The target is a nuclear transport factor 2 family protein from Chitinophagaceae, possibly a single domain of it: MAAQHIIETVQNIFTGADERDWDRCLASMDEKVYLDYSSMGAGDAKELPATDIISSWKTFLPRFKATHHQLGNFTIREHNGEAEVAFYGTATHFFPTESMQNVWTVVGTYNAKLVSDKGQWKVTALRFNLKYQDGNLALPQIAGN

The starting design was a 63-residue minibinder: SKLDKAFDELQELSRKAKDPRLGFGNLFKGIFTYVSAKNSGKPEDLKEALEEIERLKRELENE

All structures and binding outcomes here were predicted from computer models of the two proteins together, and none was measured.

The binder laid its second helix across a largely hydrophobic site. Binder Phe24 sat against target Met40, Phe60, Trp104 and Pro140, while binder Phe28, Ile31 and Phe32 continued that nonpolar stripe along the helix. Polar target residues bordered the site, with Asp52 at one end and Arg63 and Gln141 toward the other, within reach of the binder's first helix. Each mutant changed one binder residue in the running best, initially the starting design.

## Leu27Met

Leu27, in the binder's second helix, rested against target Arg63. Changing it to methionine brought a predicted gain, and this mutant became the running best.

Met27 lightly brushed target Phe60, Arg63, Pro140 and Gln141. Nearby, target Gln141 traded a hydrogen bond with the backbone of binder Pro20 for one with that of Ser14, and binder Arg15 gained hydrogen bonds to the target backbone at Gln141 and Ala143. The flexible, unbranched methionine may have let this region settle more comfortably.

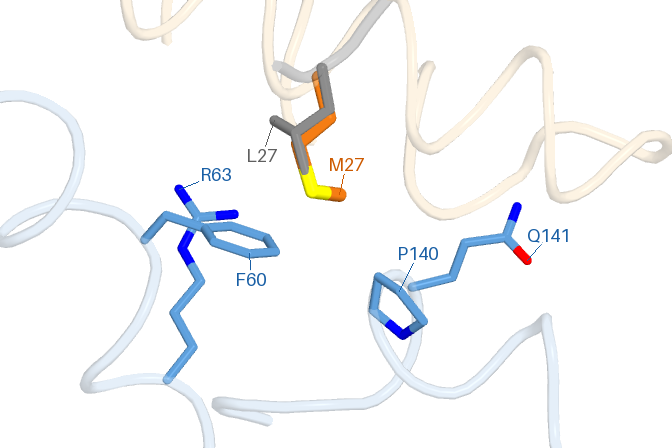
Leu27Met, with the old side chain in gray, the new one in orange, and target Phe60, Arg63, Pro140 and Gln141 in blue. Each close-up shows one of several predicted models, with close polar atoms joined by dashes; the text follows the consensus of the predictions, so the two can differ.

## Pro20Gln

At the start of the second helix, Pro20 lay against target Leu137 and Ala138. Glutamine in its place was predicted to destabilize the complex severely.

Gln20 kept Ala138 but lost Leu137. Binder Ala17 lost its backbone hydrogen bond to target Gln141, and binder Phe32 left target Ile53, although binder Asn39 gained a hydrogen bond to target Ser55. Proline's rigid, nonpolar ring probably suited this hydrophobic loop better than a flexible polar chain.

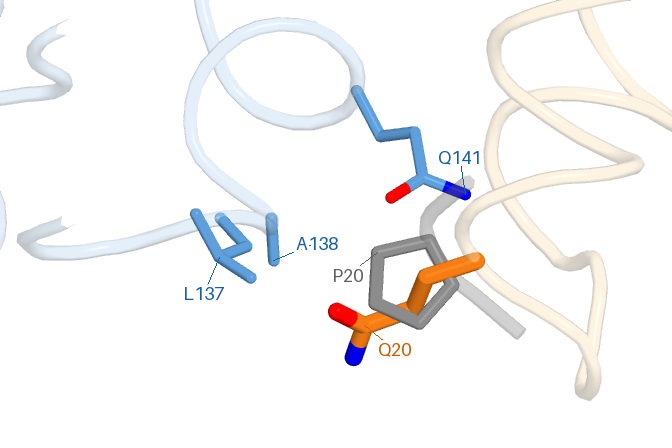
Pro20Gln beside target Leu137, Ala138 and Gln141.

## Met27Phe

Met27, in light contact with target Phe60, Arg63, Pro140 and Gln141, was changed to phenylalanine. The result was a large predicted loss, so methionine stayed.

The ring grazed only Arg63 and Pro140, and binder Arg15 lost its contacts with target Ala143 and Asn145. Leucine, methionine and phenylalanine are all hydrophobic, so the preference here probably reflected shape, with a slender chain fitting more easily than a branched or rigid one.

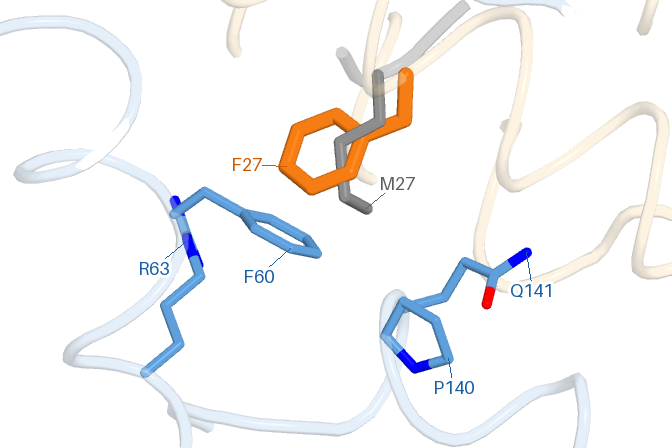
Met27Phe among target Phe60, Arg63, Pro140 and Gln141.

## Ser14Thr

Ser14, in the first helix, hydrogen-bonded to target Gln141 through its backbone. Threonine here was predicted to be damaging and was not kept.

The backbone bond survived, and the contacts offered no explanation. Threonine branches at its beta carbon, right beside the backbone, which tends to be unfavorable in a helix and may have been the cost.

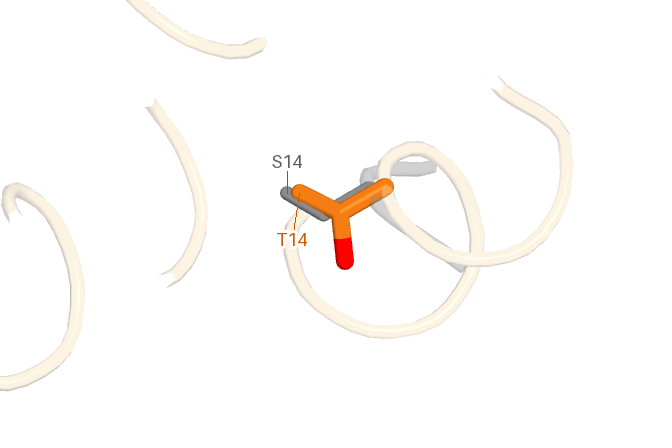
Ser14Thr, with no target residue near enough to be drawn.

## Gly23Ala

Gly23, in the second helix, only skimmed target Gln141. Alanine was predicted to stabilize the complex, and it joined Met27 in the running best.

The added methyl group pressed against Gln141. Binder Arg15 gave up its packing against that residue and its hydrogen bonds to the target backbone at Gln141 and Ala143, suggesting that these were dispensable. Alanine probably filled a small gap, and it also favors a helix much more than glycine does.

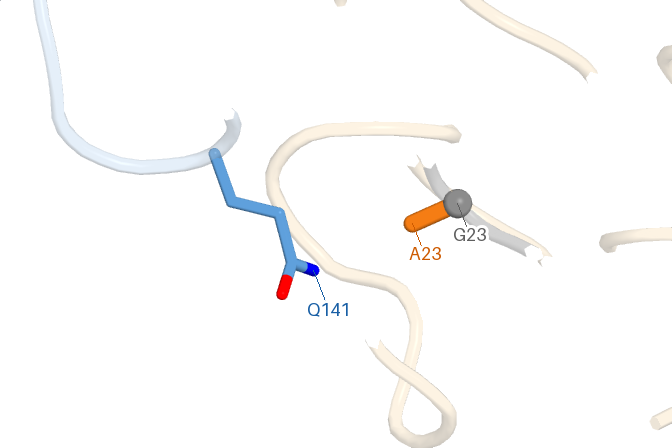
Gly23Ala next to target Gln141.

## Asn39Arg

Farther along the second helix, Asn39 formed a hydrogen bond with target Asp52. The change to arginine produced a predicted loss, and asparagine remained.

Arg39 made a salt bridge with Asp52, packed against it and target Thr51, and hydrogen-bonded to Thr51 and target Ser55. At the other end of the interface, however, the backbones of binder Ser14 and Ala17 lost their bonds to target Gln141. Accommodating the long side chain may have shifted the binder enough to outweigh the attractive local chemistry.

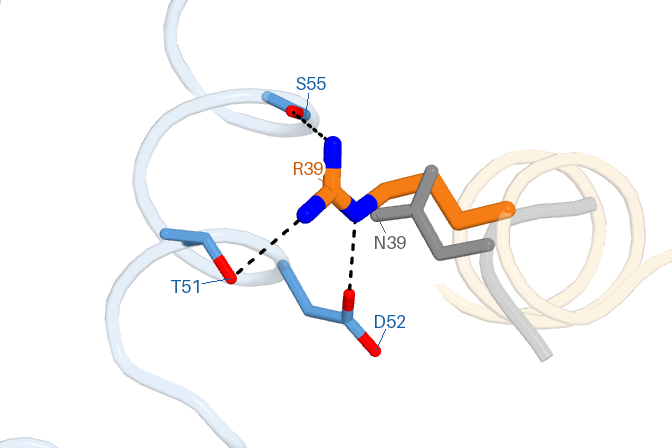
Asn39Arg with target Thr51, Asp52 and Ser55.

## Pro20Glu

Pro20, still seated against target Leu137 and Ala138, became glutamate in this mutant. The change was predicted to be highly damaging.

Glu20 retained those neighbors, but the backbone bonds from binder Ser14 and Ala17 to target Gln141 disappeared. Together with the glutamine result, this suggested that proline helped shape the turn between the helices. A charge beside nonpolar residues may have added a penalty.

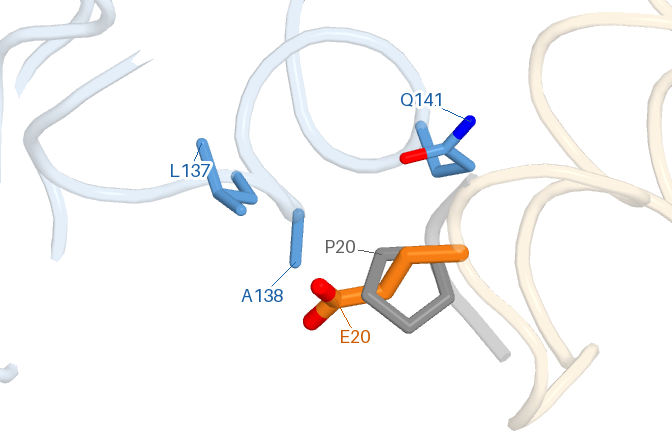
Pro20Glu near target Leu137, Ala138 and Gln141.

## Ile31Val

Ile31 sat midway along the second helix, against Ser56, Thr59 and Phe60 of a target helix. Valine, one carbon smaller, gave a large predicted loss.

This mutant could not be placed on the target with confidence, so its contacts were unknown. Isoleucine's extra reach may have been needed for snug packing at the center of the interface.

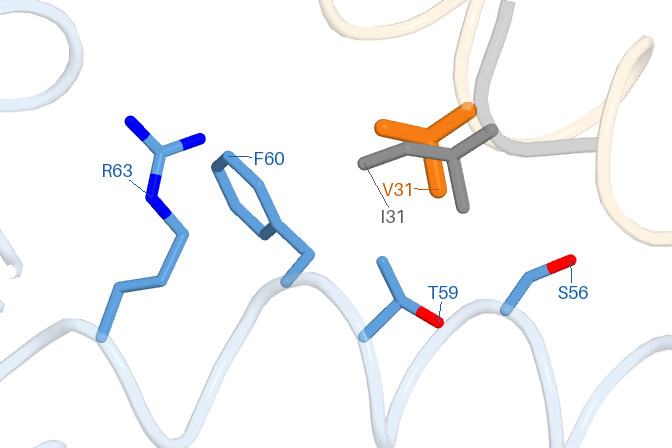
Ile31Val with target Ser56, Thr59, Phe60 and Arg63.

## Ser14His

Histidine replaced Ser14, whose link to target Gln141 ran through the backbone. The change was predicted to be tolerated, without a clear gain, so the running best kept serine.

His14 preserved the bond. Elsewhere, binder Phe28 exchanged target Phe60 for Tyr37, binder Met27 packed against target Pro140, and binder Ser36 hydrogen-bonded to target Asp52. Since this larger residue was accepted, size alone was unlikely to explain the threonine result.

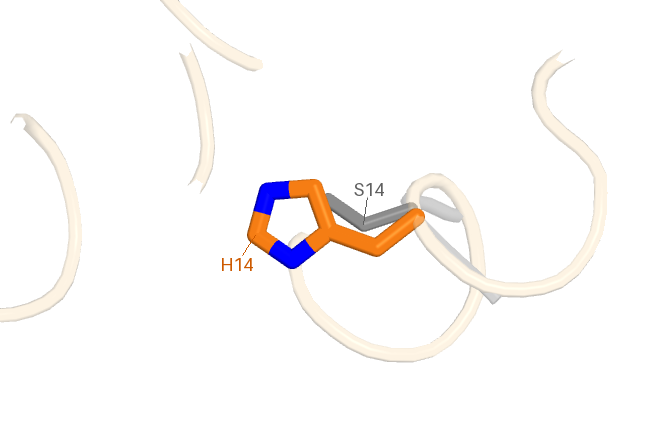
Ser14His, with no target residue close enough to appear.

## Lys29Arg

Lys29, in the second helix, leaned on the target loop at Ala42 and Gly43. Arginine was predicted to make little difference and was not adopted.

Arg29 touched the same residues. Neither offers a charged partner, so the two long side chains probably served equally well as packing surfaces.

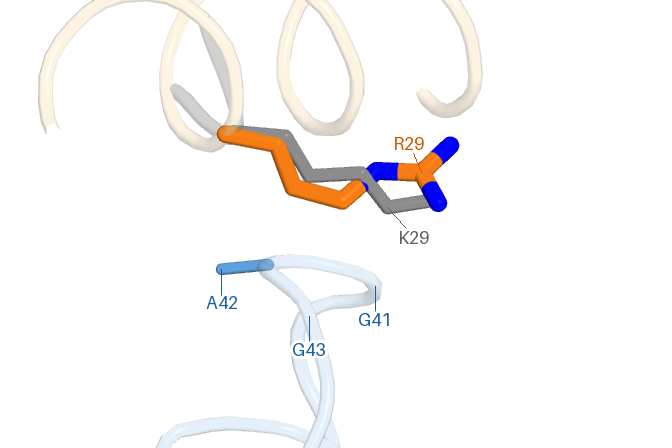
Lys29Arg beside target Gly41, Ala42 and Gly43.

## Phe32Tyr

Phe32, in the second helix, nestled among target Leu35, Leu48, Ile53 and Ser56. Changing it to tyrosine was predicted to be roughly neutral, and phenylalanine stayed.

Tyr32 lost Ile53, kept the other contacts and added a hydrogen bond to target Trp57. That bond may only have repaid the lost packing and the cost of taking a hydroxyl group out of water.

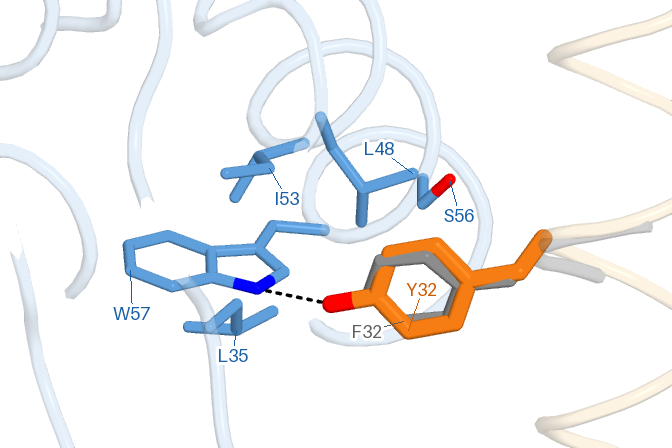
Phe32Tyr among target Leu35, Leu48, Ile53, Ser56 and Trp57.

## Lys29Pro

This mutant put proline in place of Lys29, the neighbor of target Ala42 and Gly43. A large predicted loss followed.

Pro29 reached only Ala42, while binder Met27 and Val35 lost their packing against target Phe60 and Asp52, respectively. Proline lacks the backbone amide hydrogen needed inside a helix, so a residue that suited the helix's start at position 20 probably distorted its middle.

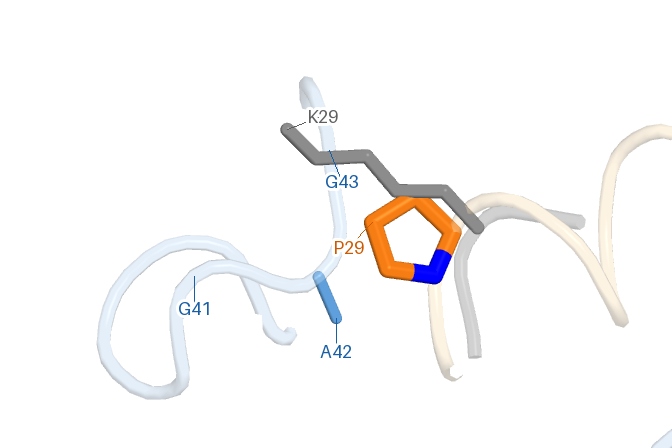
Lys29Pro alongside target Gly41, Ala42 and Gly43.

## Arg15Tyr

In the running best, Arg15 of the first helix made only glancing contact with target Gln141 and Asn145. Tyrosine there was predicted to destabilize the complex strongly.

Tyr15 packed against target Gln141, Ile142 and Asn145. However, binder Gln11 lost its hydrogen bond to target Arg63, and the backbones of binder Ser14 and Ala17 lost theirs to Gln141. The ring may have made room for itself by displacing the first helix.

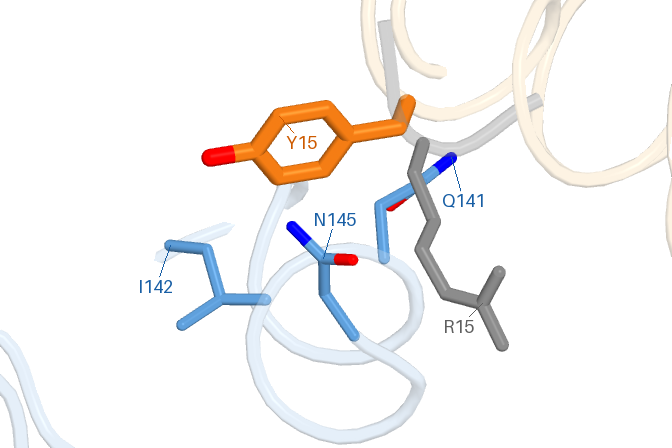
Arg15Tyr with target Gln141, Ile142 and Asn145.

## Ala17Val

Ala17, in the loop between the first and second helices, bonded to target Gln141 through its backbone. The change to valine was predicted to be very damaging.

The bond persisted, and binder Ser36 even gained one to target Asp52, so the contacts did not account for the loss. A bulkier, branched residue may have strained the turn.

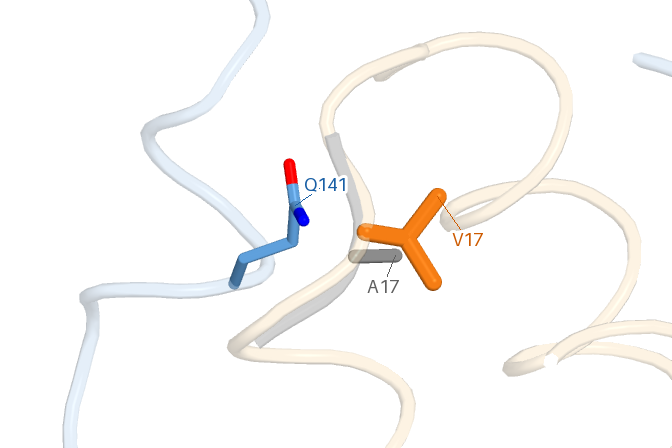
Ala17Val near target Gln141.

## Arg15Lys

Lysine took the place of Arg15, which just reached target Gln141 and Asn145. It was predicted to be tolerated, leaving the running best as it was.

Lys15 formed a hydrogen bond with Asn145. Like arginine, it is flexible and positively charged, which probably let it sit at the rim without disturbing its neighbors.

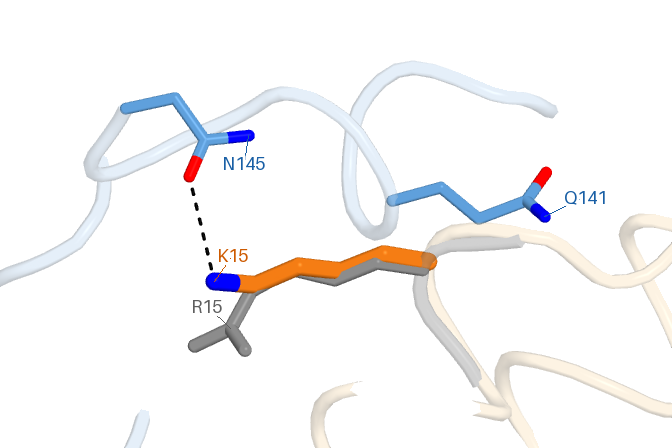
Arg15Lys beside target Gln141 and Asn145.

## Ser14Glu

Ser14, with its backbone bond to target Gln141, was changed to glutamate. There was no clear predicted gain or loss, and serine was retained.

The bond held, and binder Met27, Phe28 and Ser36 changed contacts just as they had with histidine. The position seemed fairly indifferent to size and charge, leaving beta branching as the likeliest problem with threonine.

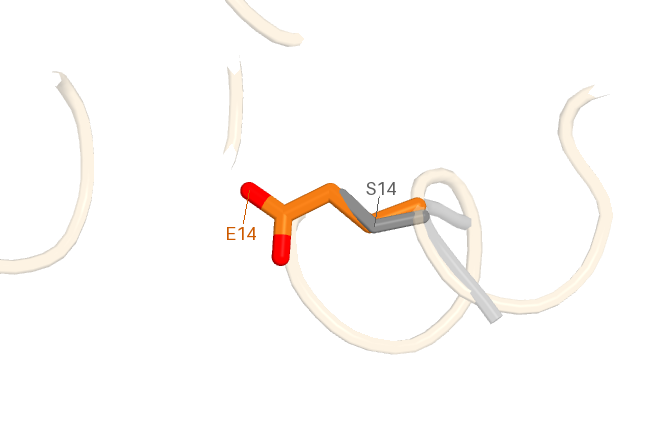
Ser14Glu, with no target residue within drawing range.

## Arg15Phe

Phenylalanine replaced Arg15 at the fringe of target Gln141 and Asn145. The predicted loss was large.

The modeled placement was too uncertain for contacts to be read. With tyrosine also damaging and lysine tolerated, a rigid aromatic ring appeared poorly suited to this polar edge.

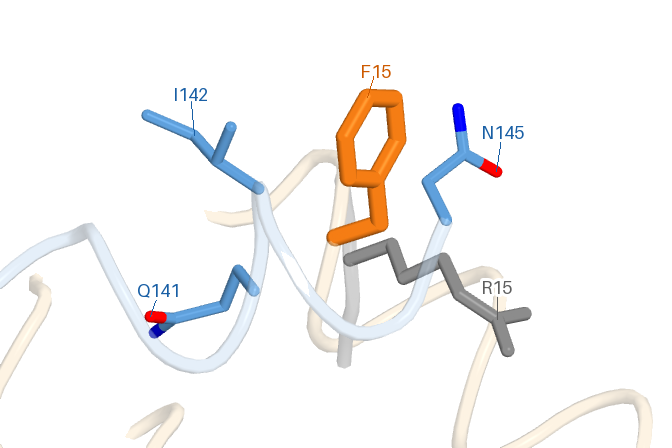
Arg15Phe with target Gln141, Ile142 and Asn145.

## What this target wants from a binder

The best design overall carried Leu27Met and Gly23Ala: SKLDKAFDELQELSRKAKDPRLAFGNMFKGIFTYVSAKNSGKPEDLKEALEEIERLKRELENE

Together these changes gave a large predicted gain over the start, with a confidently modeled interface.

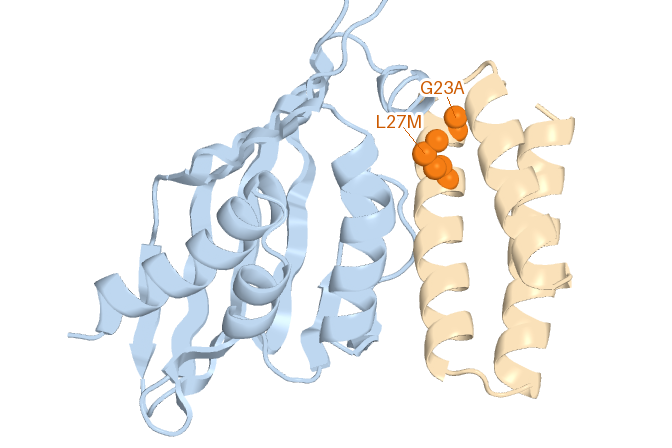
The whole final complex, with the target in pale blue, the binder in pale orange and the changed side chains as orange spheres.

The predictions favored a hydrophobic helix face built on binder Phe24, Phe28, Ile31 and Phe32, covering target Phe60 and its surroundings. Position 31 needed isoleucine rather than valine, while position 32 accepted phenylalanine or tyrosine. Phe24 and Phe28 were never changed, so their importance was inferred from contacts alone. Beside this core, alanine was preferred to glycine at 23, and methionine to leucine or phenylalanine at 27.

Around the edges, the predictions favored proline at binder position 20, a small alanine at 17, a long, flexible, positive side chain at 15 and 29, and asparagine over arginine at 39, facing target Asp52. The backbone bonds from binder positions 14 and 17 to target Gln141 seemed worth preserving, since several damaging mutants lost them even while gaining other contacts. The changes to avoid were aromatic rings at 15, beta-branched residues at 14 and 17, flexible polar replacements for Pro20, and proline in the middle of the binding helix.